Nanobody substitutions against an immunity protein 63 domain

The target is the immunity protein 63 domain-containing protein from Gimesia panareensis.

Target sequence: MKNNFMNNVLLDQLVTKHRCLVEKFGFDLEVKKWFPYFGGSVCLKYRSDSLSVLITKGQDGIGYDVGNGDSAKEYWYSIDILWNYLQGNEEYKKMKPNHEFDFITEQIEWLGEVFSSANQAETEARLHELELSRSRMLFG

Starting nanobody, numbered sequentially along the chain: EVQLVESGGGLVQAGGSLRLSCVASGITSDMKMMAWYRQPPGNERDWVATILSSVTVYADSVKGRFTVSRDNAKNTLYLQMNSLEPEDTATYYCWDYSSDIWGQGTLVTVSS

A model of the two together, with the target as the first chain:
Amino acid sequence: MKNNFMNNVLLDQLVTKHRCLVEKFGFDLEVKKWFPYFGGSVCLKYRSDSLSVLITKGQDGIGYDVGNGDSAKEYWYSIDILWNYLQGNEEYKKMKPNHEFDFITEQIEWLGEVFSSANQAETEARLHELELSRSRMLFG
Amino acid sequence: EVQLVESGGGLVQAGGSLRLSCVASGITSDMKMMAWYRQPPGNERDWVATILSSVTVYADSVKGRFTVSRDNAKNTLYLQMNSLEPEDTATYYCWDYSSDIWGQGTLVTVSS
């Protein structure tokens, strides 16, 4: 009971922090969810025409993922993968932008284009190749 | 249908390190939420760590010593355990939130 009140406050703070997705970029906030079992984690899911943004707040920080938005087969890409794709890297390099949310908002039009219905299949094939390259680098 | 297979357990001296693996087959949910639990001998199963897409969360007793990571390309969840203590002795299980499926477990024994 007490945890539900505190998690509603955390959810509201997280929504306020990211309000530009709705107010400036026209996303719909589809999911507000709290996970009580793991020390309390909260998650927001935003959707636009061609992409989704997942924002997760745990005890130690905020994580960001970008999704294809497919309700039947959702998949989430981390910012380091998307950064590698924007840079044109064929092989994964362990690098990412300084501020992940700024990357999302600064590249929102590019993200919309590469995840559009016309481009999504090729985009995801290339992102998968980057994930394979990352796998080889980080885990052998 | 999701199936989970843990490996990497064994006997290790206190202060040592061990990496556990959990190989998943089948389709997991859009949240990609998986966790490690452990069951010390004669005790209840305790939560250890969770990965939720790009965010990780740890029990206080392992924070700073254990690292969970996920290899999306191989559908494999790892638990890197450093600075092991005898109290870390347990059977370690991985768990998938969406399917509510558990692995069979892998035994870790930490000797003093």

All structures and changes in binding described here come from computation, with no measurement behind them.

What does p.Leu52His/p.Tyr97Trp do to the binder, whose Leu52 in CDR2 rests against target Phe35 and Thr56, and whose Tyr97 in CDR3 also meets Phe35?

Result: The candidate scores below the starting design, which remains the parent. His52 keeps the old contacts, reaches target Cys43 and hydrogen-bonds to target Ser41, while Trp97 adds target Lys33. Binder Ser54, however, loses its hydrogen bonds to target Tyr64 and Asp65, which may outweigh the gains.

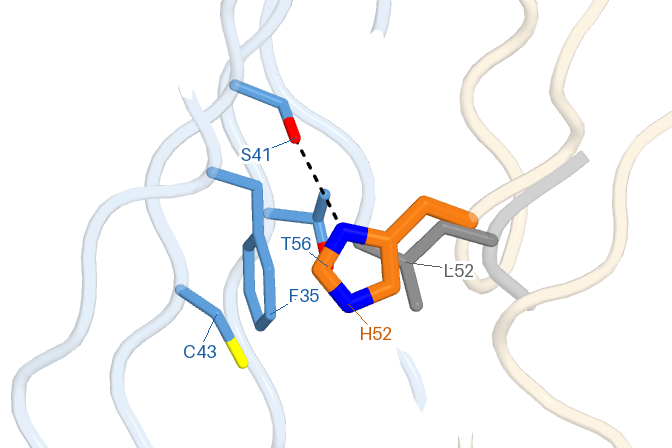
The p.Leu52His site with target Phe35, Ser41, Cys43 and Thr56, showing the old side chain in gray, the new in orange and the target's residues in blue. Only one of the repeated predictions is pictured each time, with dashes for its possible hydrogen bonds; the discussion ignores those that don't recur across predictions.

How does p.Ser53Gly fare, at a CDR2 serine that only grazes target Leu54, Asp65 and Trp76?

Result: Predicted affinity is higher, and this candidate becomes the parent. Gly53 merely brushes target Leu54 and Asp65, so new contacts do not explain the gain. Removing the side chain may relieve crowding or let the loop bend more favorably.

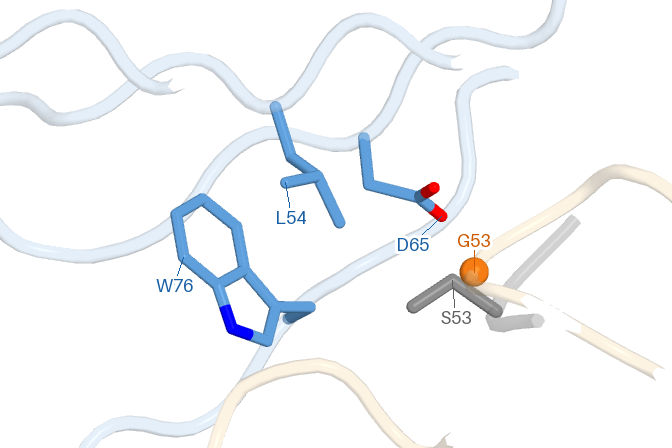
The p.Ser53Gly site with target Leu54, Asp65 and Trp76.

What follows from p.Leu52Ile/p.Val57His in CDR2, where Leu52 touches target Phe35 and Thr56, and Val57 touches target Phe38 and Gln59?

Result: The pair is predicted to bind more weakly and is dropped. Ile52 keeps leucine's partners, while His57 trades target Phe38 for Gly58 and a hydrogen bond to Ser41. Among other shifts, binder Asp71 leaves target Ser135 and Phe139, suggesting a cost in how the framework sits.

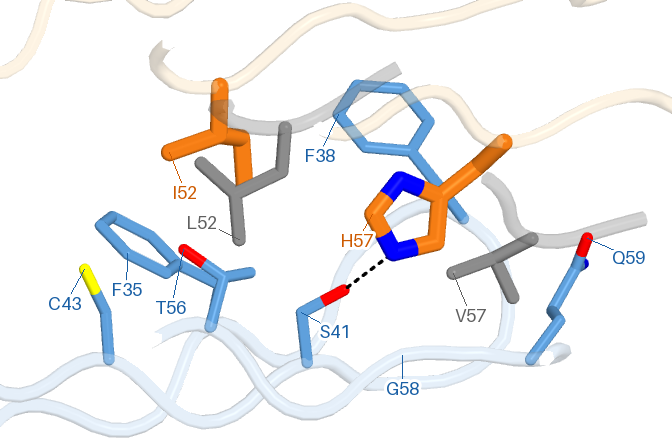
The substitutions p.Leu52Ile/p.Val57His among target Phe35, Phe38, Ser41, Thr56 and Gln59.

What about p.Leu52Gln/p.Ser54Arg? Binder Leu52 lies against target Phe35 and Thr56, while Ser54 touches target Gly63 and hydrogen-bonds to Asp65 and the Tyr64 backbone.

Result: This scores far below the parent. Gln52 adds a hydrogen bond to target Ser41, but Arg54 loses serine's bonds and lies against target Asp65 and Ser78, near Arg134. Bulk and repulsion between the arginines are plausible causes, though neither substitution is tested alone.

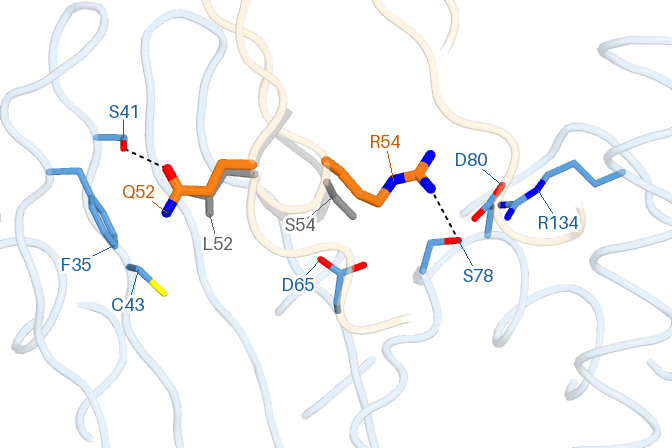
The substitutions p.Leu52Gln/p.Ser54Arg with target Phe35, Ser41, Asp65, Ser78 and Arg134.

What is the effect of p.Asp30Glu in CDR1, where the aspartate sits near the like charge of target Glu74 and its backbone hydrogen-bonds to target Trp76?

Result: Predicted affinity is about the same, so the parent stays. Glu30 only skims those residues and lacks the backbone bond, which suggests that the aspartate contributes little overall.

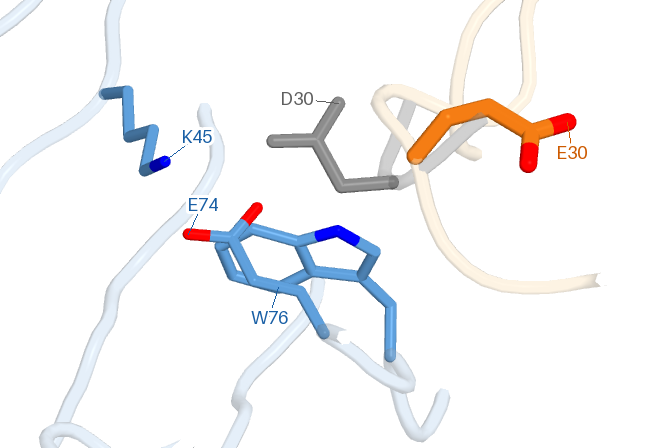
The p.Asp30Glu site with target Lys45, Glu74 and Trp76.

And p.Asp30Val/p.Tyr58Leu, given that the backbones of binder Asp30 and Tyr58 hydrogen-bond to target Trp76 and Gln59, respectively?

Result: The candidate scores about level with the parent and is not kept. Val30 retains the backbone bond and removes the negative charge near target Glu74, while Leu58 in CDR2 has only faint contact with target Gln59. The effects may cancel, or both may be small.

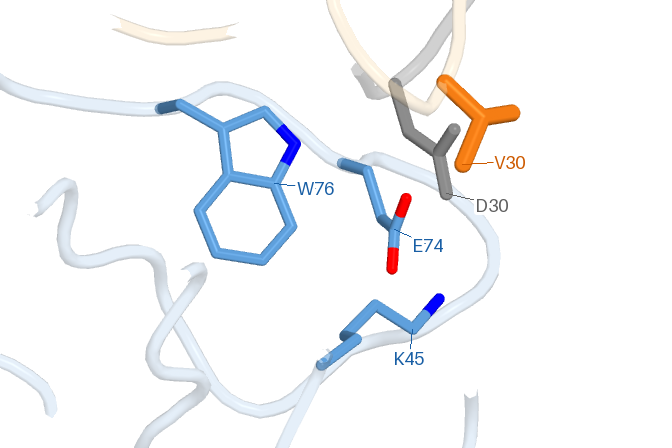
The p.Asp30Val site with target Lys45, Glu74 and Trp76.

How does p.Asp30Ile/p.Leu52Asn compare, replacing the aspartate bonded to target Trp76 and the leucine against target Phe35 and Thr56?

Result: It is predicted to bind far more weakly than the parent, despite new contacts elsewhere. Ile30 has no lasting hold on the target, and Asn52 keeps target Thr56 but loses Phe35. A polar amide is probably a poor replacement for leucine beside that aromatic ring.

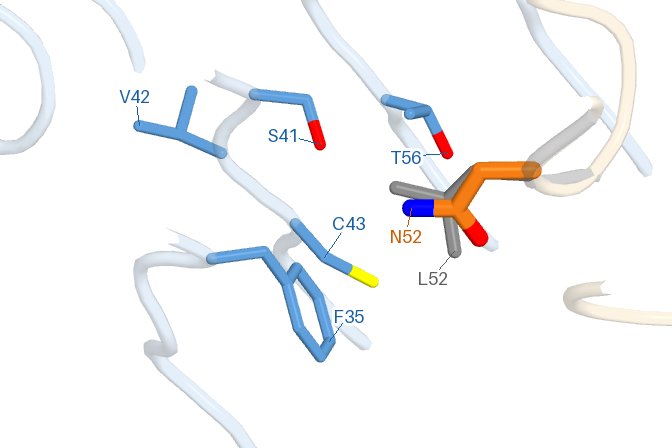
The p.Leu52Asn site with target Phe35, Ser41, Val42, Cys43 and Thr56.

What happens with p.Val55Tyr, at a CDR2 valine that leans on target Thr56?

Result: Predicted affinity is lower, and valine stays. Tyr55 keeps target Thr56 and spreads over Lys57, Gly58 and Gly61, while binder Arg19 and Asn72 gain hydrogen bonds. These contacts do not explain the decline, and they show that touching more of the target need not help.

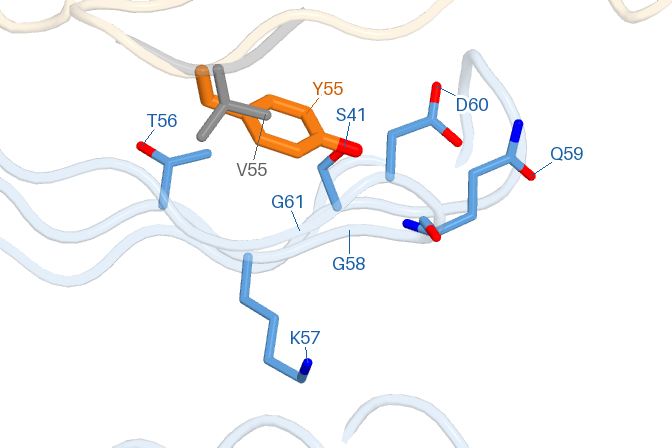
The p.Val55Tyr site with target Thr56, Lys57, Gly58 and Gly61.

What does p.Asp30Ser/p.Lys32Trp do in CDR1? Binder Asp30 bonds to target Trp76 near the negative Glu74, and binder Lys32 scarcely reaches target Tyr75.

Result: The candidate scores above the parent and replaces it. Ser30 nestles against target Tyr75 and Trp76 and hydrogen-bonds to the backbones of Glu74 and Trp76. Trp32 covers target Cys43, Lys45, Leu54, Glu74 and Trp76. A small neutral residue and a broad ring both seem to suit this patch, though their shares of the gain are not separated.

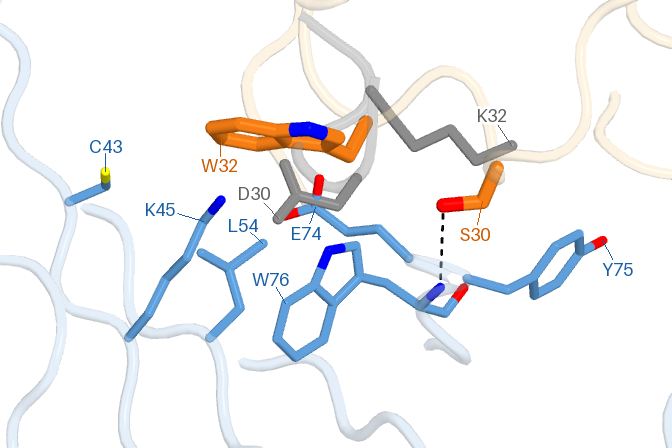
The substitutions p.Asp30Ser/p.Lys32Trp with target Cys43, Lys45, Leu54, Glu74, Tyr75 and Trp76.

What comes of p.Ser30Ile/p.Leu52Asn? Binder Ser30 bonds to the target backbone at Glu74 and Trp76, while Leu52 touches target Phe35 and Thr56, its backbone bonding to the latter.

Result: Predicted affinity is far lower than the parent's. Ile30 loses serine's bonds, and Asn52 loses target Phe35 and the bond to Thr56. The likely problem is a hydrophobic group where a hydroxyl served, together with a polar group where a hydrophobic one served.

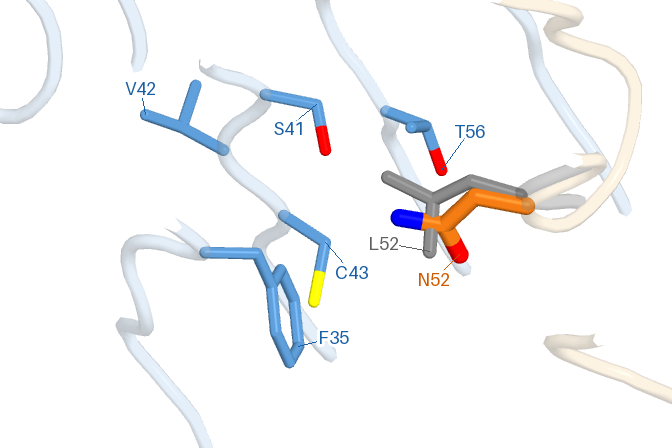
The p.Leu52Asn substitution beside target Phe35, Ser41, Val42, Cys43 and Thr56.

How does the binder respond to p.Gly53His, where glycine lies just within reach of target Leu54, Thr56 and Asp65?

Result: It scores far below the parent. His53 settles against target Leu54, while binder Trp32 loses target Cys43, Lys45 and Leu54. The histidine appears to compete with the tryptophan for space.

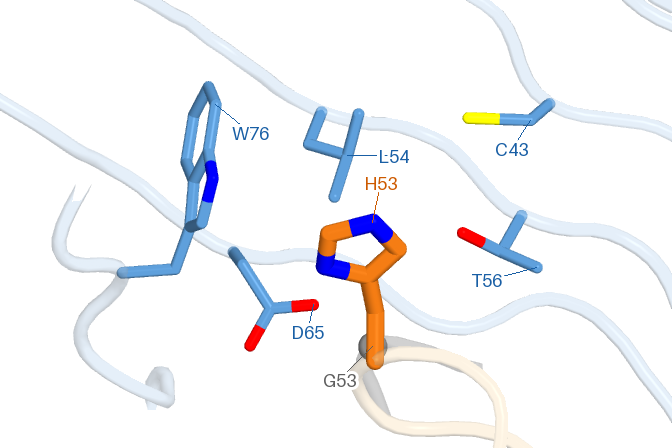
The p.Gly53His site with target Cys43, Leu54, Thr56, Asp65 and Trp76.

What about p.Ser54Tyr/p.Tyr97Gly? Binder Ser54 touches target Gly63 and bonds to Tyr64 and Asp65, while binder Tyr97 meets target Phe35 and hydrogen-bonds to Lys33.

Result: The candidate is predicted to bind far more weakly and is discarded. Tyr54 exchanges serine's bonds for one to target Arg134, and Gly97 makes no stable contact. Binder Met33 also loses target Phe38. Both added bulk at 54 and the missing ring at 97 could contribute.

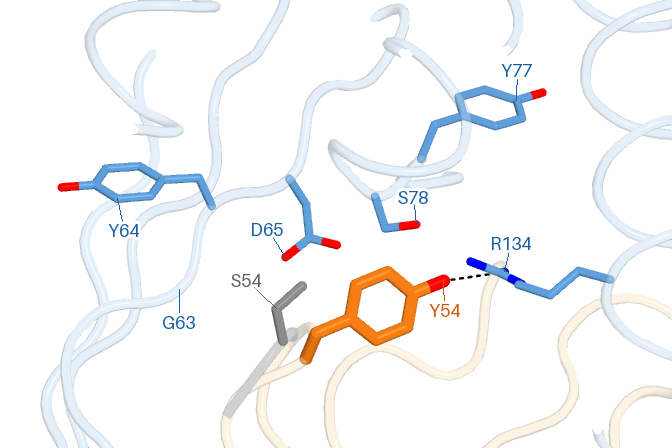
The p.Ser54Tyr site with target Gly63, Tyr64, Asp65, Ser78 and Arg134.

What is the effect of p.Thr28Ser, at a CDR1 threonine in light contact with target Tyr75?

Result: Predicted affinity is essentially unchanged, and the parent is retained. Ser28 grazes target Lys73 and Tyr75, while binder Trp32 gains a bond to target Glu74 and binder Val55 loses target Ile62. Threonine's methyl group seems unimportant at this edge.

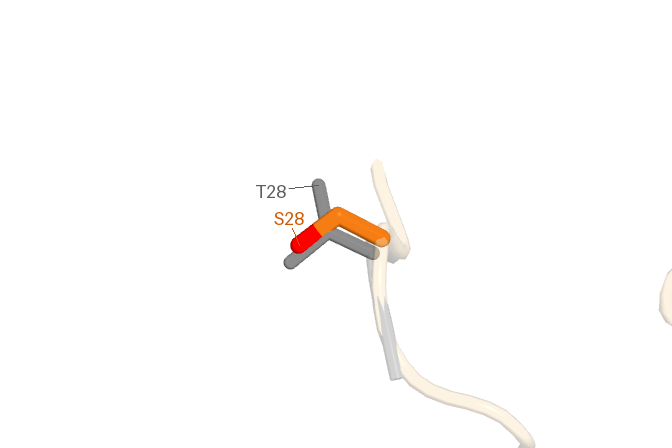
The p.Thr28Ser site, with no target residue near enough to draw.

How does p.Trp32Lys/p.Val55Ile fare? Binder Trp32 spans target Cys43, Lys45, Leu54, Glu74 and Trp76, and binder Val55 touches target Thr56 and Ile62.

Result: It scores below the parent. Lys32 forms a salt bridge with target Glu74 and keeps Trp76 but gives up the rest, and Ile55 swaps target Ile62 for Lys57. Binder Val57 and Tyr58 lose their hold on target Gln59. The charge pair probably cannot replace the ring's coverage, although Ile55 may share the blame.

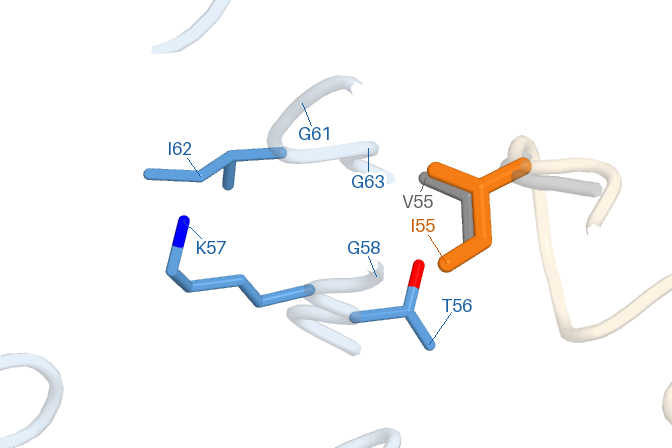
The p.Val55Ile site with target Thr56, Lys57, Gly58 and Ile62.

What follows from p.Tyr58Glu/p.Ser98Tyr, where the backbone of binder Tyr58 bonds to target Gln59 and Ser98 in CDR3 brushes target Glu74?

Result: Predicted affinity is lower, so neither is kept. Glu58 holds the backbone bond but puts a negative charge near target Asp60, and Tyr98 only skims target Lys45 and Glu74. Repulsion may be responsible, even though binder Lys63 gains a salt bridge to that same aspartate.

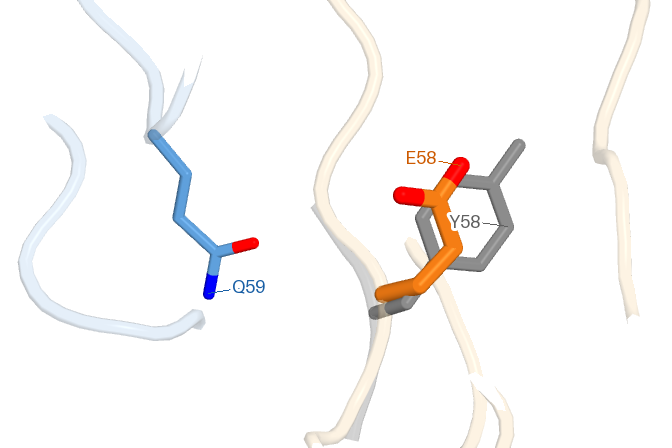
The p.Tyr58Glu site with target Gln59.

And p.Gly53His/p.Val57Ser, with binder Gly53 lightly touching target Leu54, Thr56 and Asp65, and binder Val57 resting on target Gln59?

Result: The pair scores far below the parent. His53 presses against target Leu54 and Trp76, and Ser57 loses target Gln59. Binder Ser30 loses target Tyr75 and its bond to Trp76, and binder Trp32 loses target Cys43. As when it was introduced alone, His53 seems to disturb CDR1.

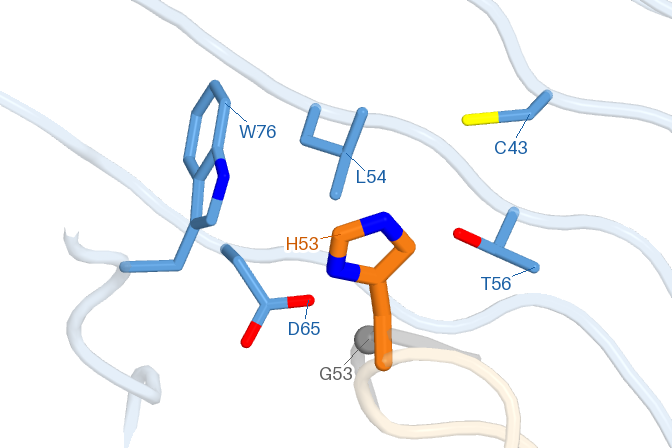
The p.Gly53His substitution beside target Cys43, Leu54, Thr56, Asp65 and Trp76.

What happens with p.Ser29Asn, at a CDR1 serine on the fringe of target Glu74 and Tyr75?

Result: The candidate is predicted to bind about as tightly as the parent, which stays. Asn29 makes firmer contact with target Glu74, apparently too minor a gain to matter.

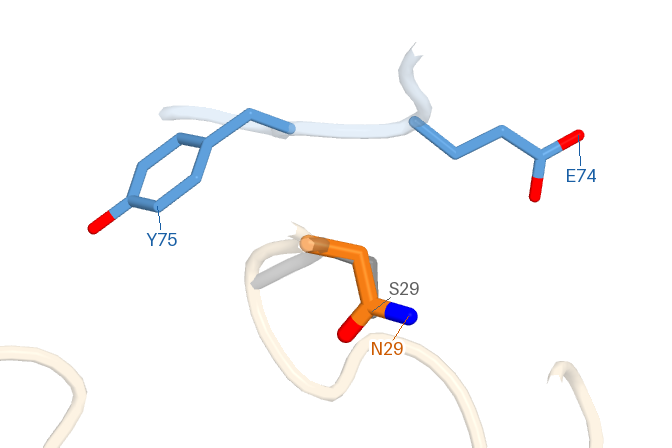
The p.Ser29Asn site with target Glu74 and Tyr75.

What does p.Ser54Ala/p.Asp100Arg do? Binder Ser54 touches target Gly63 and hydrogen-bonds to Tyr64 and Asp65, while Asp100 in CDR3 has no consistent target contact.

Result: The candidate is predicted to bind more tightly and becomes the parent. Ala54 keeps target Gly63 and its own backbone bond to Asp65 but sheds the hydroxyl's bonds. Arg100 makes no lasting contact, and binder Trp32 gains a hydrogen bond to target Glu74. The contacts do not reveal which substitution helps, but small size may matter more at 54 than the hydroxyl.

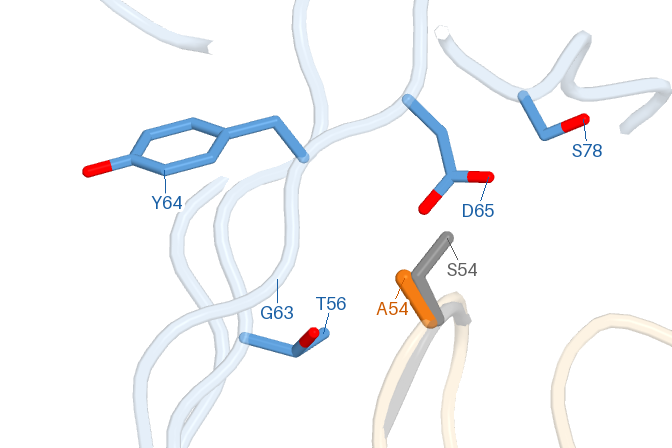
The p.Ser54Ala site with target Thr56, Gly63, Tyr64, Asp65 and Ser78.

Which design is best overall? It carries p.Asp30Ser/p.Lys32Trp/p.Ser53Gly/p.Ser54Ala/p.Asp100Arg, scores far above the starting nanobody and has a confidently predicted interface.

Final sequence: EVQLVESGGGLVQAGGSLRLSCVASGITSSMWMMAWYRQPPGNERDWVATILGAVTVYADSVKGRFTVSRDNAKNTLYLQMNSLEPEDTATYYCWDYSSRIWGQGTLVTVSS

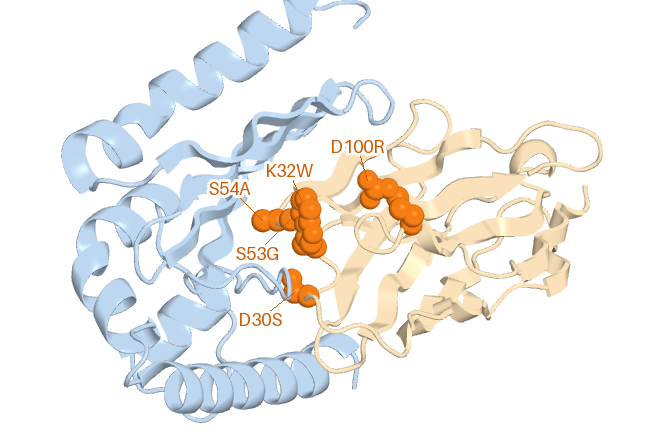
The whole final complex, with the target in pale blue, the binder in pale orange and side chains that differ from the start as orange spheres.

What does this target want from a binder? In CDR1, the predictions favor a small polar serine at 30, bonding to the target backbone at Glu74 and Trp76, paired with a tryptophan at 32 that stretches from that loop to target Cys43, Lys45 and Leu54. In CDR2, they favor leucine at 52 against target Phe35 and Thr56, glycine at 53, a small residue at 54 beside target Gly63 and Asp65, and compact valines at 55 and 57.

The best model also keeps binder Met33, Trp47, Thr50, Trp95 and Tyr97 around the rings of target Phe35 and Phe38. Framework residues Ser69, Asp71, Ala73 and Tyr78 meet the target helix from Glu131 to Phe139. Of these binder positions only 97 is varied, and never alone, so their preferences remain open.

The predictions disfavor histidine at 53 and tyrosine at 55, each tested alone. On the less direct evidence of paired substitutions, they also disfavor replacing Leu52, placing bulky residues at 54, stripping the ring from 32 or 97, and bringing like charges near target Asp60 or Arg134. They favor added bulk where it covers available surface without displacing the binder's other contacts.